Antibody variants against a KTSC domain-containing protein

The target was a KTSC domain-containing protein from the Sinorhizobium/Ensifer group, possibly a single domain of it. Its site combined a helical stretch near the C-terminus with neighbouring strands and loops.

Target sequence: MRILRSSAILDSSAIHEVRYDVPRRTLSVWFLGNRRPYHYLDVPEEVYEELLHADSAGNYFNRHIRHHYGFLH

Starting antibody Fv: VH: QVQLVQSGAEVKKPGSSVKVSCKASGGSLNVLYIHWVRQAPGQGLEWMGIINPPTQVAYYNQRFKGRVTITADESTSTAYMELSSLRSEDTAVYYCARYYYDDDYGESYFVWGQGTLVTVSS VL: DIVMTQTPLSLSVTPGQPASISCRSSQSLKMDDGLDLLHWYLQKPGQSPQLLIYEGSNRFSGVPDRFSGSGSGTDFTLKISRVEAEDVGVYYCMQDFTPMLTFGQGTKLEIK

The two are predicted to dock like this:
Amino acid sequence: MRILRSSAILDSSAIHEVRYDVPRRTLSVWFLGNRRPYHYLDVPEEVYEELLHADSAGNYFNRHIRHHYGFLH
Amino acid sequence: QVQLVQSGAEVKKPGSSVKVSCKASGGSLNVLYIHWVRQAPGQGLEWMGIINPPTQVAYYNQRFKGRVTITADESTSTAYMELSSLRSEDTAVYYCARYYYDDDYGESYFVWGQGTLVTVSS
Amino acid sequence: DIVMTQTPLSLSVTPGQPASISCRSSQSLKMDDGLDLLHWYLQKPGQSPQLLIYEGSNRFSGVPDRFSGSGSGTDFTLKISRVEAEDVGVYYCMQDFTPMLTFGQGTKLEIK
């Protein structure tokens, strides 16, 4: 059985929380002030890890995630 | 470089449907969003919806209340917008647009199609 | 929905004079310091919208330096230091902070 999910509260002016589901390769993003997340699909785990370690999560998201993956909302 | 080429102008009667095409060429992006935006004569720009062609998932502006259907054919790199139950107030120029990221210059922006005039008249 | 409010809705400017257009959003568009997801477009008659300023203050390649964008969060300004004849058209602010794009009402700029 593989139970691998990760979540983080981000120090970002726009992104409050992210969650990553390894088996589904799904990055869930909660923007500040919004209760419903955006679920980005087929996101590599390395992209999630780079987001967590970026100097600016907002900038990283905008450049590498925002328009590069399909989403559900 | 990416280009978006739309189908030609159409004249439609009230109550009918119109389907506008948008063919994408060029570009090297892994994921392509196609937006649809319209502009009535003398009016501002109004967002209609978005599709991600690889997943075929579309999201719509609720003001159209299910009259809009956005689809894509990935094999031809073409997106479609169909608006049903046409009314005279649906007379507008319909644009497709997609996000483009220029790796060489670090710029990101929307590329717009040339627009398609749809005239709804009795 | 994120509501975008532009003022003024119309400008009539003598060539060589400055122009200023305001855009206010109903929520913050700030993704990071110096990164606001607010963009300015010019639509010339009969054309598709063309990008002038992206991400709050970045001038798009090929756009003259008389165009500048400023502001952050909810209040943004587009300035033209010296209006020229080719600047005629309708100016729109647009946000893509969410996938549901919204636009300001537009500001029509005319030469008098």

Numbering is sequential along each chain and follows no antibody scheme. All structures and binding outcomes were computational estimates, and none was measured. Each variant was made from the incumbent, the best design up to that point, and compared with it.

The heavy-chain Y101E mutation seemed to help predicted binding. In CDR-H3, the tyrosine had rested against target H68, and the glutamate hydrogen-bonded to it instead. A carboxylate is a natural partner for a histidine NH, which may explain the gain, although light-chain E55 lost its bond to target N62. Y101E was carried forward.

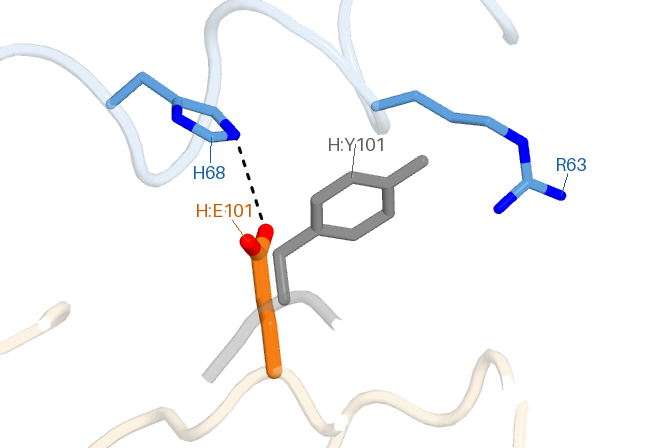
Heavy-chain Y101E beside target R63 and H68, with the old side chain gray, the new one orange and target residues blue. Here and below, any dashes link polar atoms that lie close in one sampled model; a bond that most other predictions lack is treated as absent in the text.

Heavy-chain Y33N, set against the incumbent, was predicted to bind more strongly. The CDR-H1 tyrosine had lain across target Y69, G70 and F71 and bonded to the Y69 backbone. Asparagine kept that bond, touched target H67, and bonded to the H67 backbone through both its side chain and its main chain. Heavy-chain N52 also gained a bond to the backbone of target H68. The shorter polar residue probably let the loops settle against this exposed main chain. Y33N was kept.

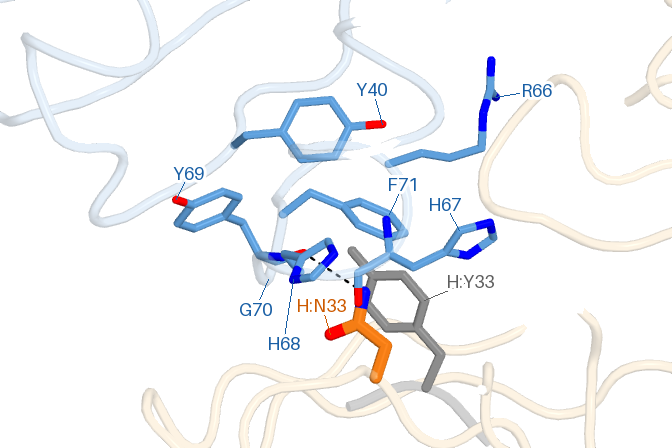
Heavy-chain Y33N with target Y40 and the stretch from R66 to F71.

Light-chain M31R+L37H+F97R rendered the antibody a far less potent binder in the prediction. In CDR-L1, M31 had contacted target A14, G58 and N62, and L37 had touched target R66. In CDR-L3, F97 had covered target A14 and F31, its backbone bonding to R66. The variant could not be placed reliably on the target. Adding positive charge to largely nonpolar contacts near an arginine was a plausible cause, but no single mutation could be blamed.

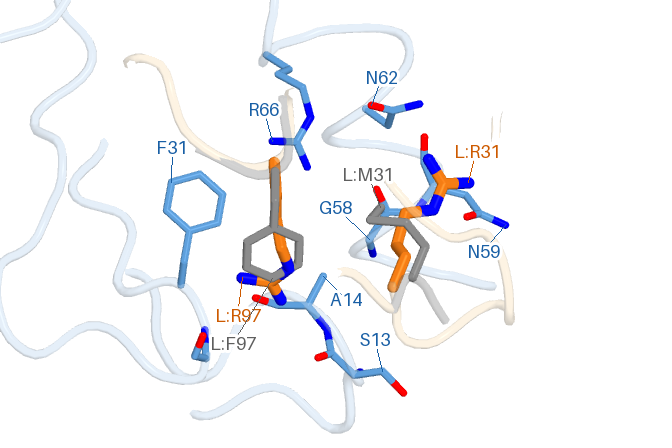
Light-chain M31R and F97R laid onto the incumbent's pose, near target A14, F31, N62 and R66.

Against the target, the heavy-chain V57A form was predicted to perform worse than the incumbent. The CDR-H2 valine had reached target L41 and G70, whereas alanine reached only G70. Lost hydrophobic contact with the strand residue L41 was the likely cost, and valine stayed.

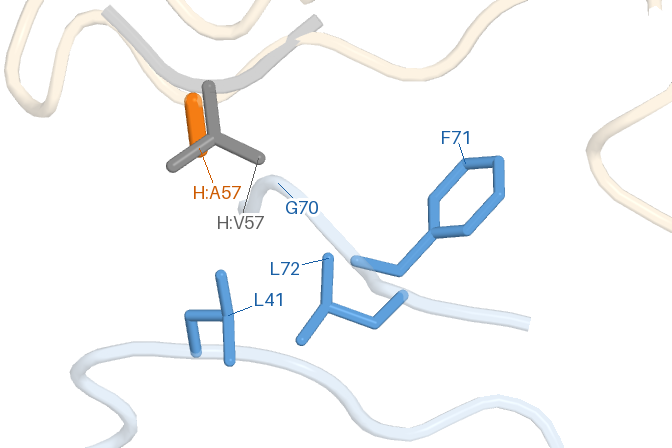
Heavy-chain V57A with target L41, G70, F71 and L72.

The computed outcome of heavy-chain N33G+E101Y with light-chain F97L was a loss of binding. Glycine gave up the bonds to the backbone of target H67 and Y69. Tyrosine only grazed target R63, where glutamate had bonded to H68. Leucine kept target A14 but lost F31 and the bond to R66. New contacts elsewhere, including a bond from heavy-chain S108 to target H67, apparently did not compensate. The share of each mutation remained unresolved.

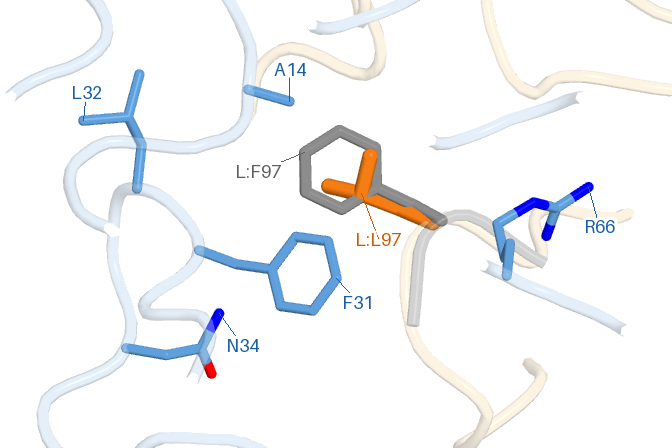
Light-chain F97L with target A14, F31 and R66.

The light-chain D32L mutation seemed to hurt predicted binding severely. This CDR-L1 aspartate had hydrogen-bonded to target S12 and S56 and to the backbone of S13 and G58. With leucine, no dependable arrangement of the complex emerged. Hydroxyls and backbone amides suit a carboxylate, and a hydrocarbon side chain presumably left them without a partner.

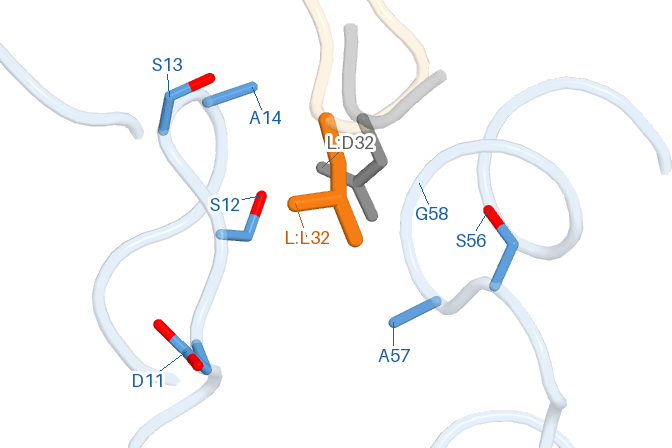
Light-chain D32L among target S12, S13, S56 and G58.

Light-chain P99L, compared with the incumbent, was modelled as much weaker. The CDR-L3 proline had nestled among target F31, Y38, Y40 and F71. Of those rings, leucine retained only F71, while also touching target R66. A new salt bridge from light-chain E55 to target R63 did not rescue the variant. Proline's compact ring probably fitted the aromatic cluster and may also have held the loop in shape.

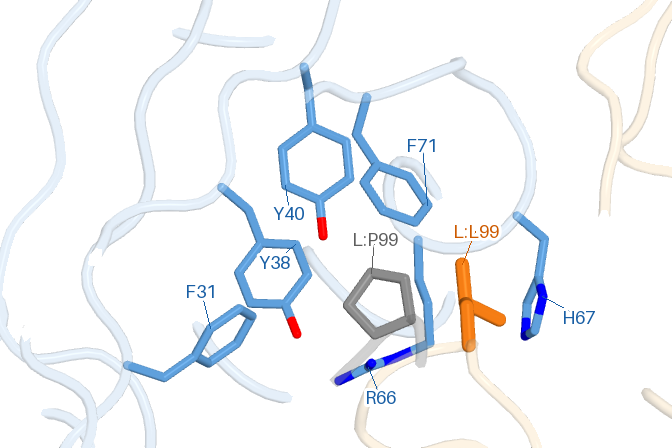
Light-chain P99L with target F31, Y38, Y40, R66 and F71.

Light-chain M31L left the antibody about as potent as the incumbent in predicted binding. Leucine maintained contact with target G58 and N62 but no longer met A14. Either nonpolar side chain appeared adequate against this part of the helix, and the incumbent was retained.

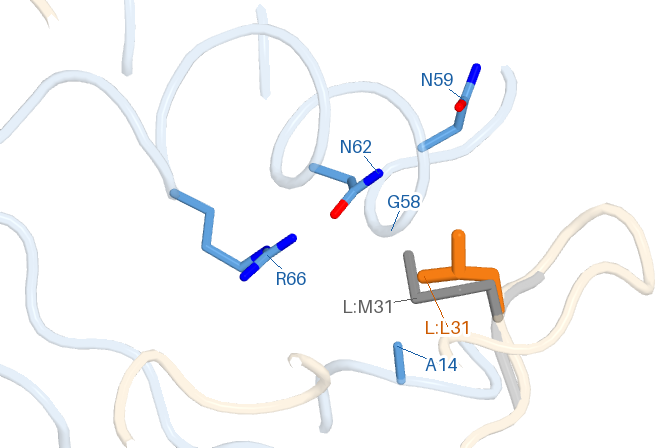
Light-chain M31L with target A14, G58 and N62.

The light-chain D32Y form performed worse than the incumbent in the calculation. Tyrosine leaned on target G58 and N59 and bonded to N59, but the aspartate's hydrogen-bond network was gone. Together with D32L, this suggested that the serine-lined site favored a small charged acceptor over a bulkier neutral group.

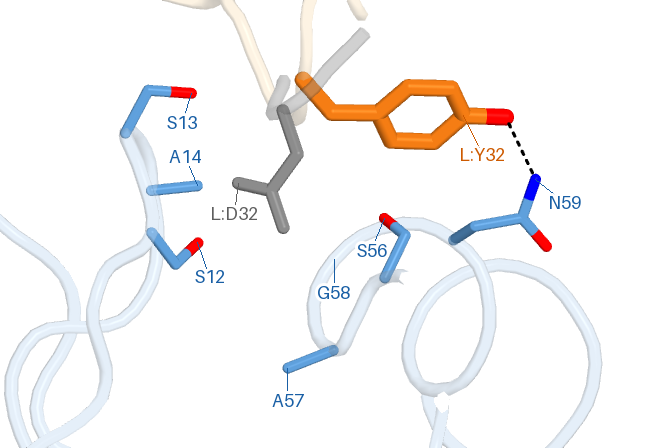
Light-chain D32Y with target S12, S56, G58 and N59.

The predicted outcome of light-chain K30L was no real change in binding. Lysine and leucine alike only brushed target S13 and A14, so this CDR-L1 side chain probably contributed little. Lysine stayed.

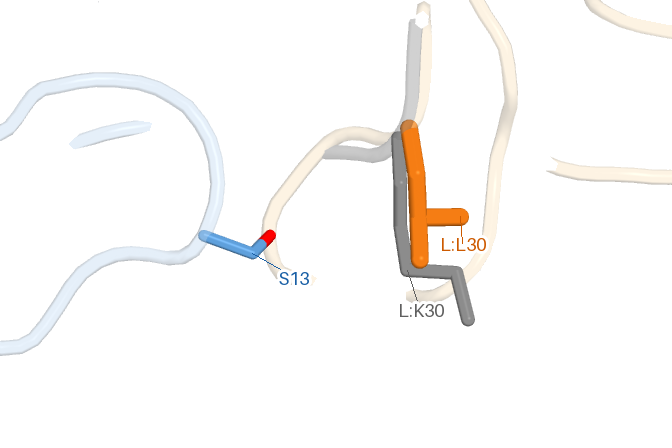
Light-chain K30L beside target S13.

The light-chain D96E mutation seemed to improve modelled binding. Both CDR-L3 residues bonded to target R66 through their backbone. Elsewhere, heavy-chain N33 gained a bond to the backbone of target R66, while heavy-chain E101 lost its bond to target H68 and light-chain M31 and L37 lost some packing. These mixed shifts did not clearly explain the gain. D96E joined the incumbent.

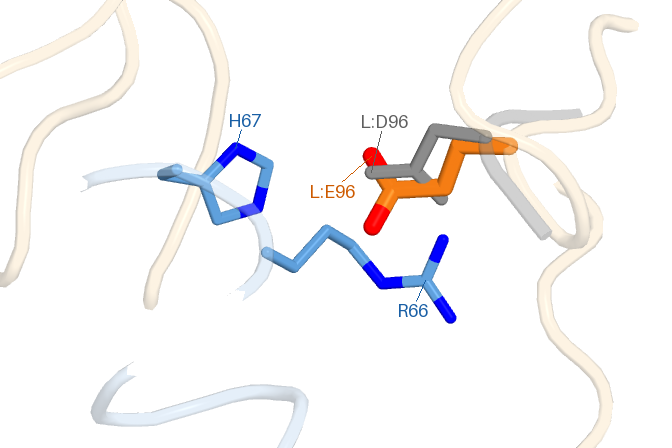
Light-chain D96E with target R66 and H67.

Heavy-chain T55S with light-chain M31L+T98L, versus the incumbent, was computed to be stronger. In CDR-H2, serine barely reached target D42, which threonine had contacted. Light-chain L31 lay against target G58 and N62, giving up methionine's contact with A14 and backbone bond to S13. In CDR-L3, L98 kept threonine's contacts with target F31 and Y38 and added N34. A larger nonpolar group may have suited those aromatic rings, and M31L alone had been neutral earlier, but neither T98L nor T55S was tested separately. All three were carried forward.

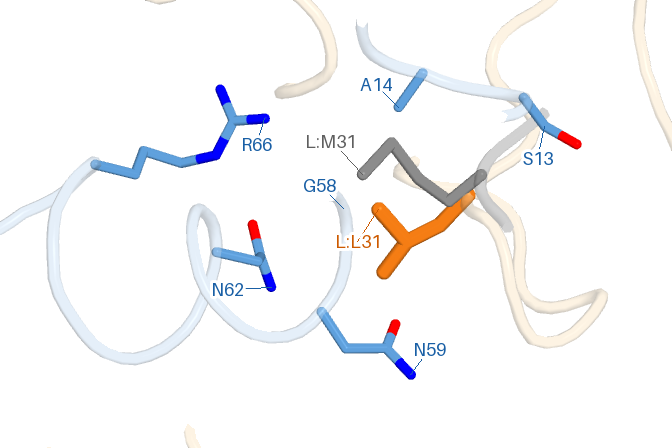
Light-chain M31L with target S13, A14, G58 and N62.

Light-chain P99I was expected to render the antibody less potent at binding than the incumbent. Isoleucine held on to target Y38 and F71 but lost F31, and heavy-chain V57 and Y59 lost contacts along target G70 to L72. As with leucine, hydrophobicity seemed a poor substitute for proline's shape.

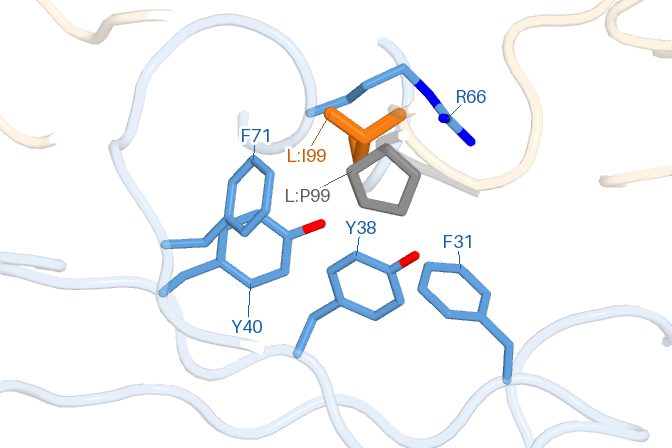
Light-chain P99I with target F31, Y38 and F71.

The heavy-chain Y99W form was predicted to perform on a par with the incumbent. Both aromatic side chains in CDR-H3 sat against target H67, and the larger ring found no additional partner. Tyrosine was retained.

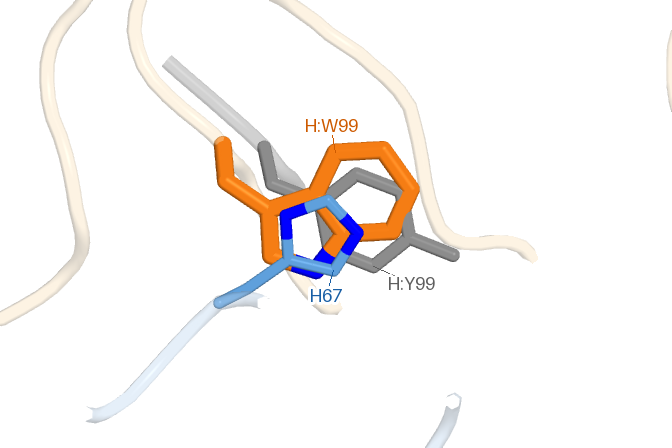
Heavy-chain Y99W beside target H67.

The modelled outcome of heavy-chain V57W+A58G with light-chain L98F was a large loss of binding. Tryptophan kept target L41 but lost G70 and F71, and glycine gave up alanine's faint contact with target F71 and L72. Phenylalanine kept target F31 and N34 but lost Y38, while light-chain Q27 lost its bond to target N34. Oversized rings or a looser CDR-H2 could have been responsible, though their effects could not be separated.

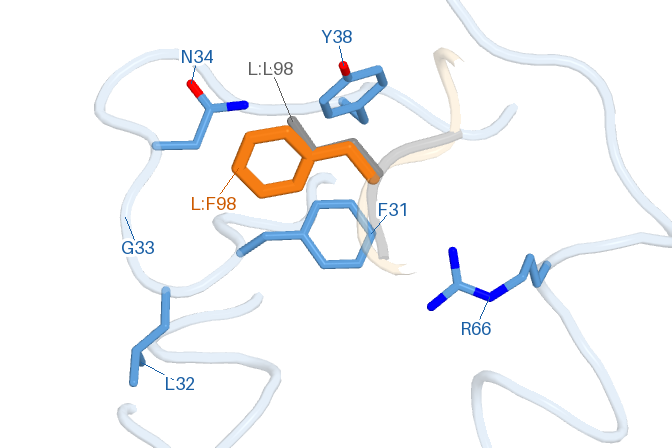
Light-chain L98F with target F31, N34 and Y38.

The best design overall carried heavy-chain Y33N+T55S+Y101E and light-chain M31L+D96E+T98L. It was predicted to bind far better than the starting antibody, and its interface was modelled with confidence.

Final sequence: VH: QVQLVQSGAEVKKPGSSVKVSCKASGGSLNVLNIHWVRQAPGQGLEWMGIINPPSQVAYYNQRFKGRVTITADESTSTAYMELSSLRSEDTAVYYCARYYEDDDYGESYFVWGQGTLVTVSS VL: DIVMTQTPLSLSVTPGQPASISCRSSQSLKLDDGLDLLHWYLQKPGQSPQLLIYEGSNRFSGVPDRFSGSGSGTDFTLKISRVEAEDVGVYYCMQEFLPMLTFGQGTKLEIK

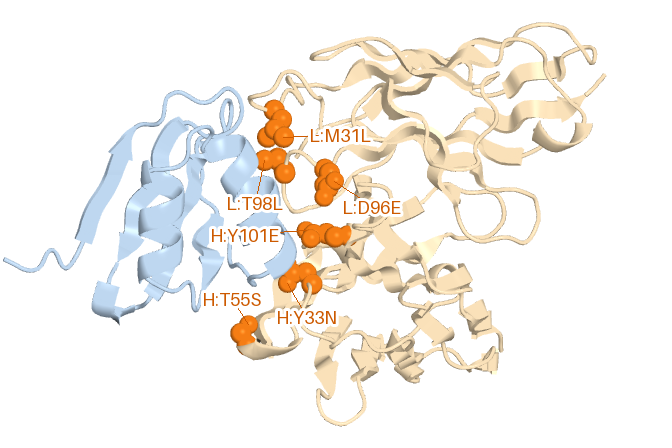
The whole final complex, with the target pale blue, the antibody pale orange and side chains that differ from the start as orange spheres.

The predictions favored short polar side chains where the target exposed backbone and hydroxyls: asparagine at heavy-chain 33 along target R66 to Y69, and aspartate at light-chain 32 between target S12 and S56. On the hydrophobic surface formed by target F31, Y38, L41 and F71, they favored closely fitting nonpolar residues, especially light-chain P99 and heavy-chain V57. Light-chain F97 and L98 also lay there, though their support came only from combined mutations. Glutamate was preferred at heavy-chain 101 and light-chain 96, for less certain structural reasons. Light-chain 30 and 31 tolerated leucine, and heavy-chain 99 accepted either aromatic tried against target H67. The predictions argued against replacing light-chain D32 or P99 with bulkier hydrophobic residues and against trimming heavy-chain V57. More tentatively, they disfavored added positive charge near target R66 and large rings at heavy-chain 57 and light-chain 98.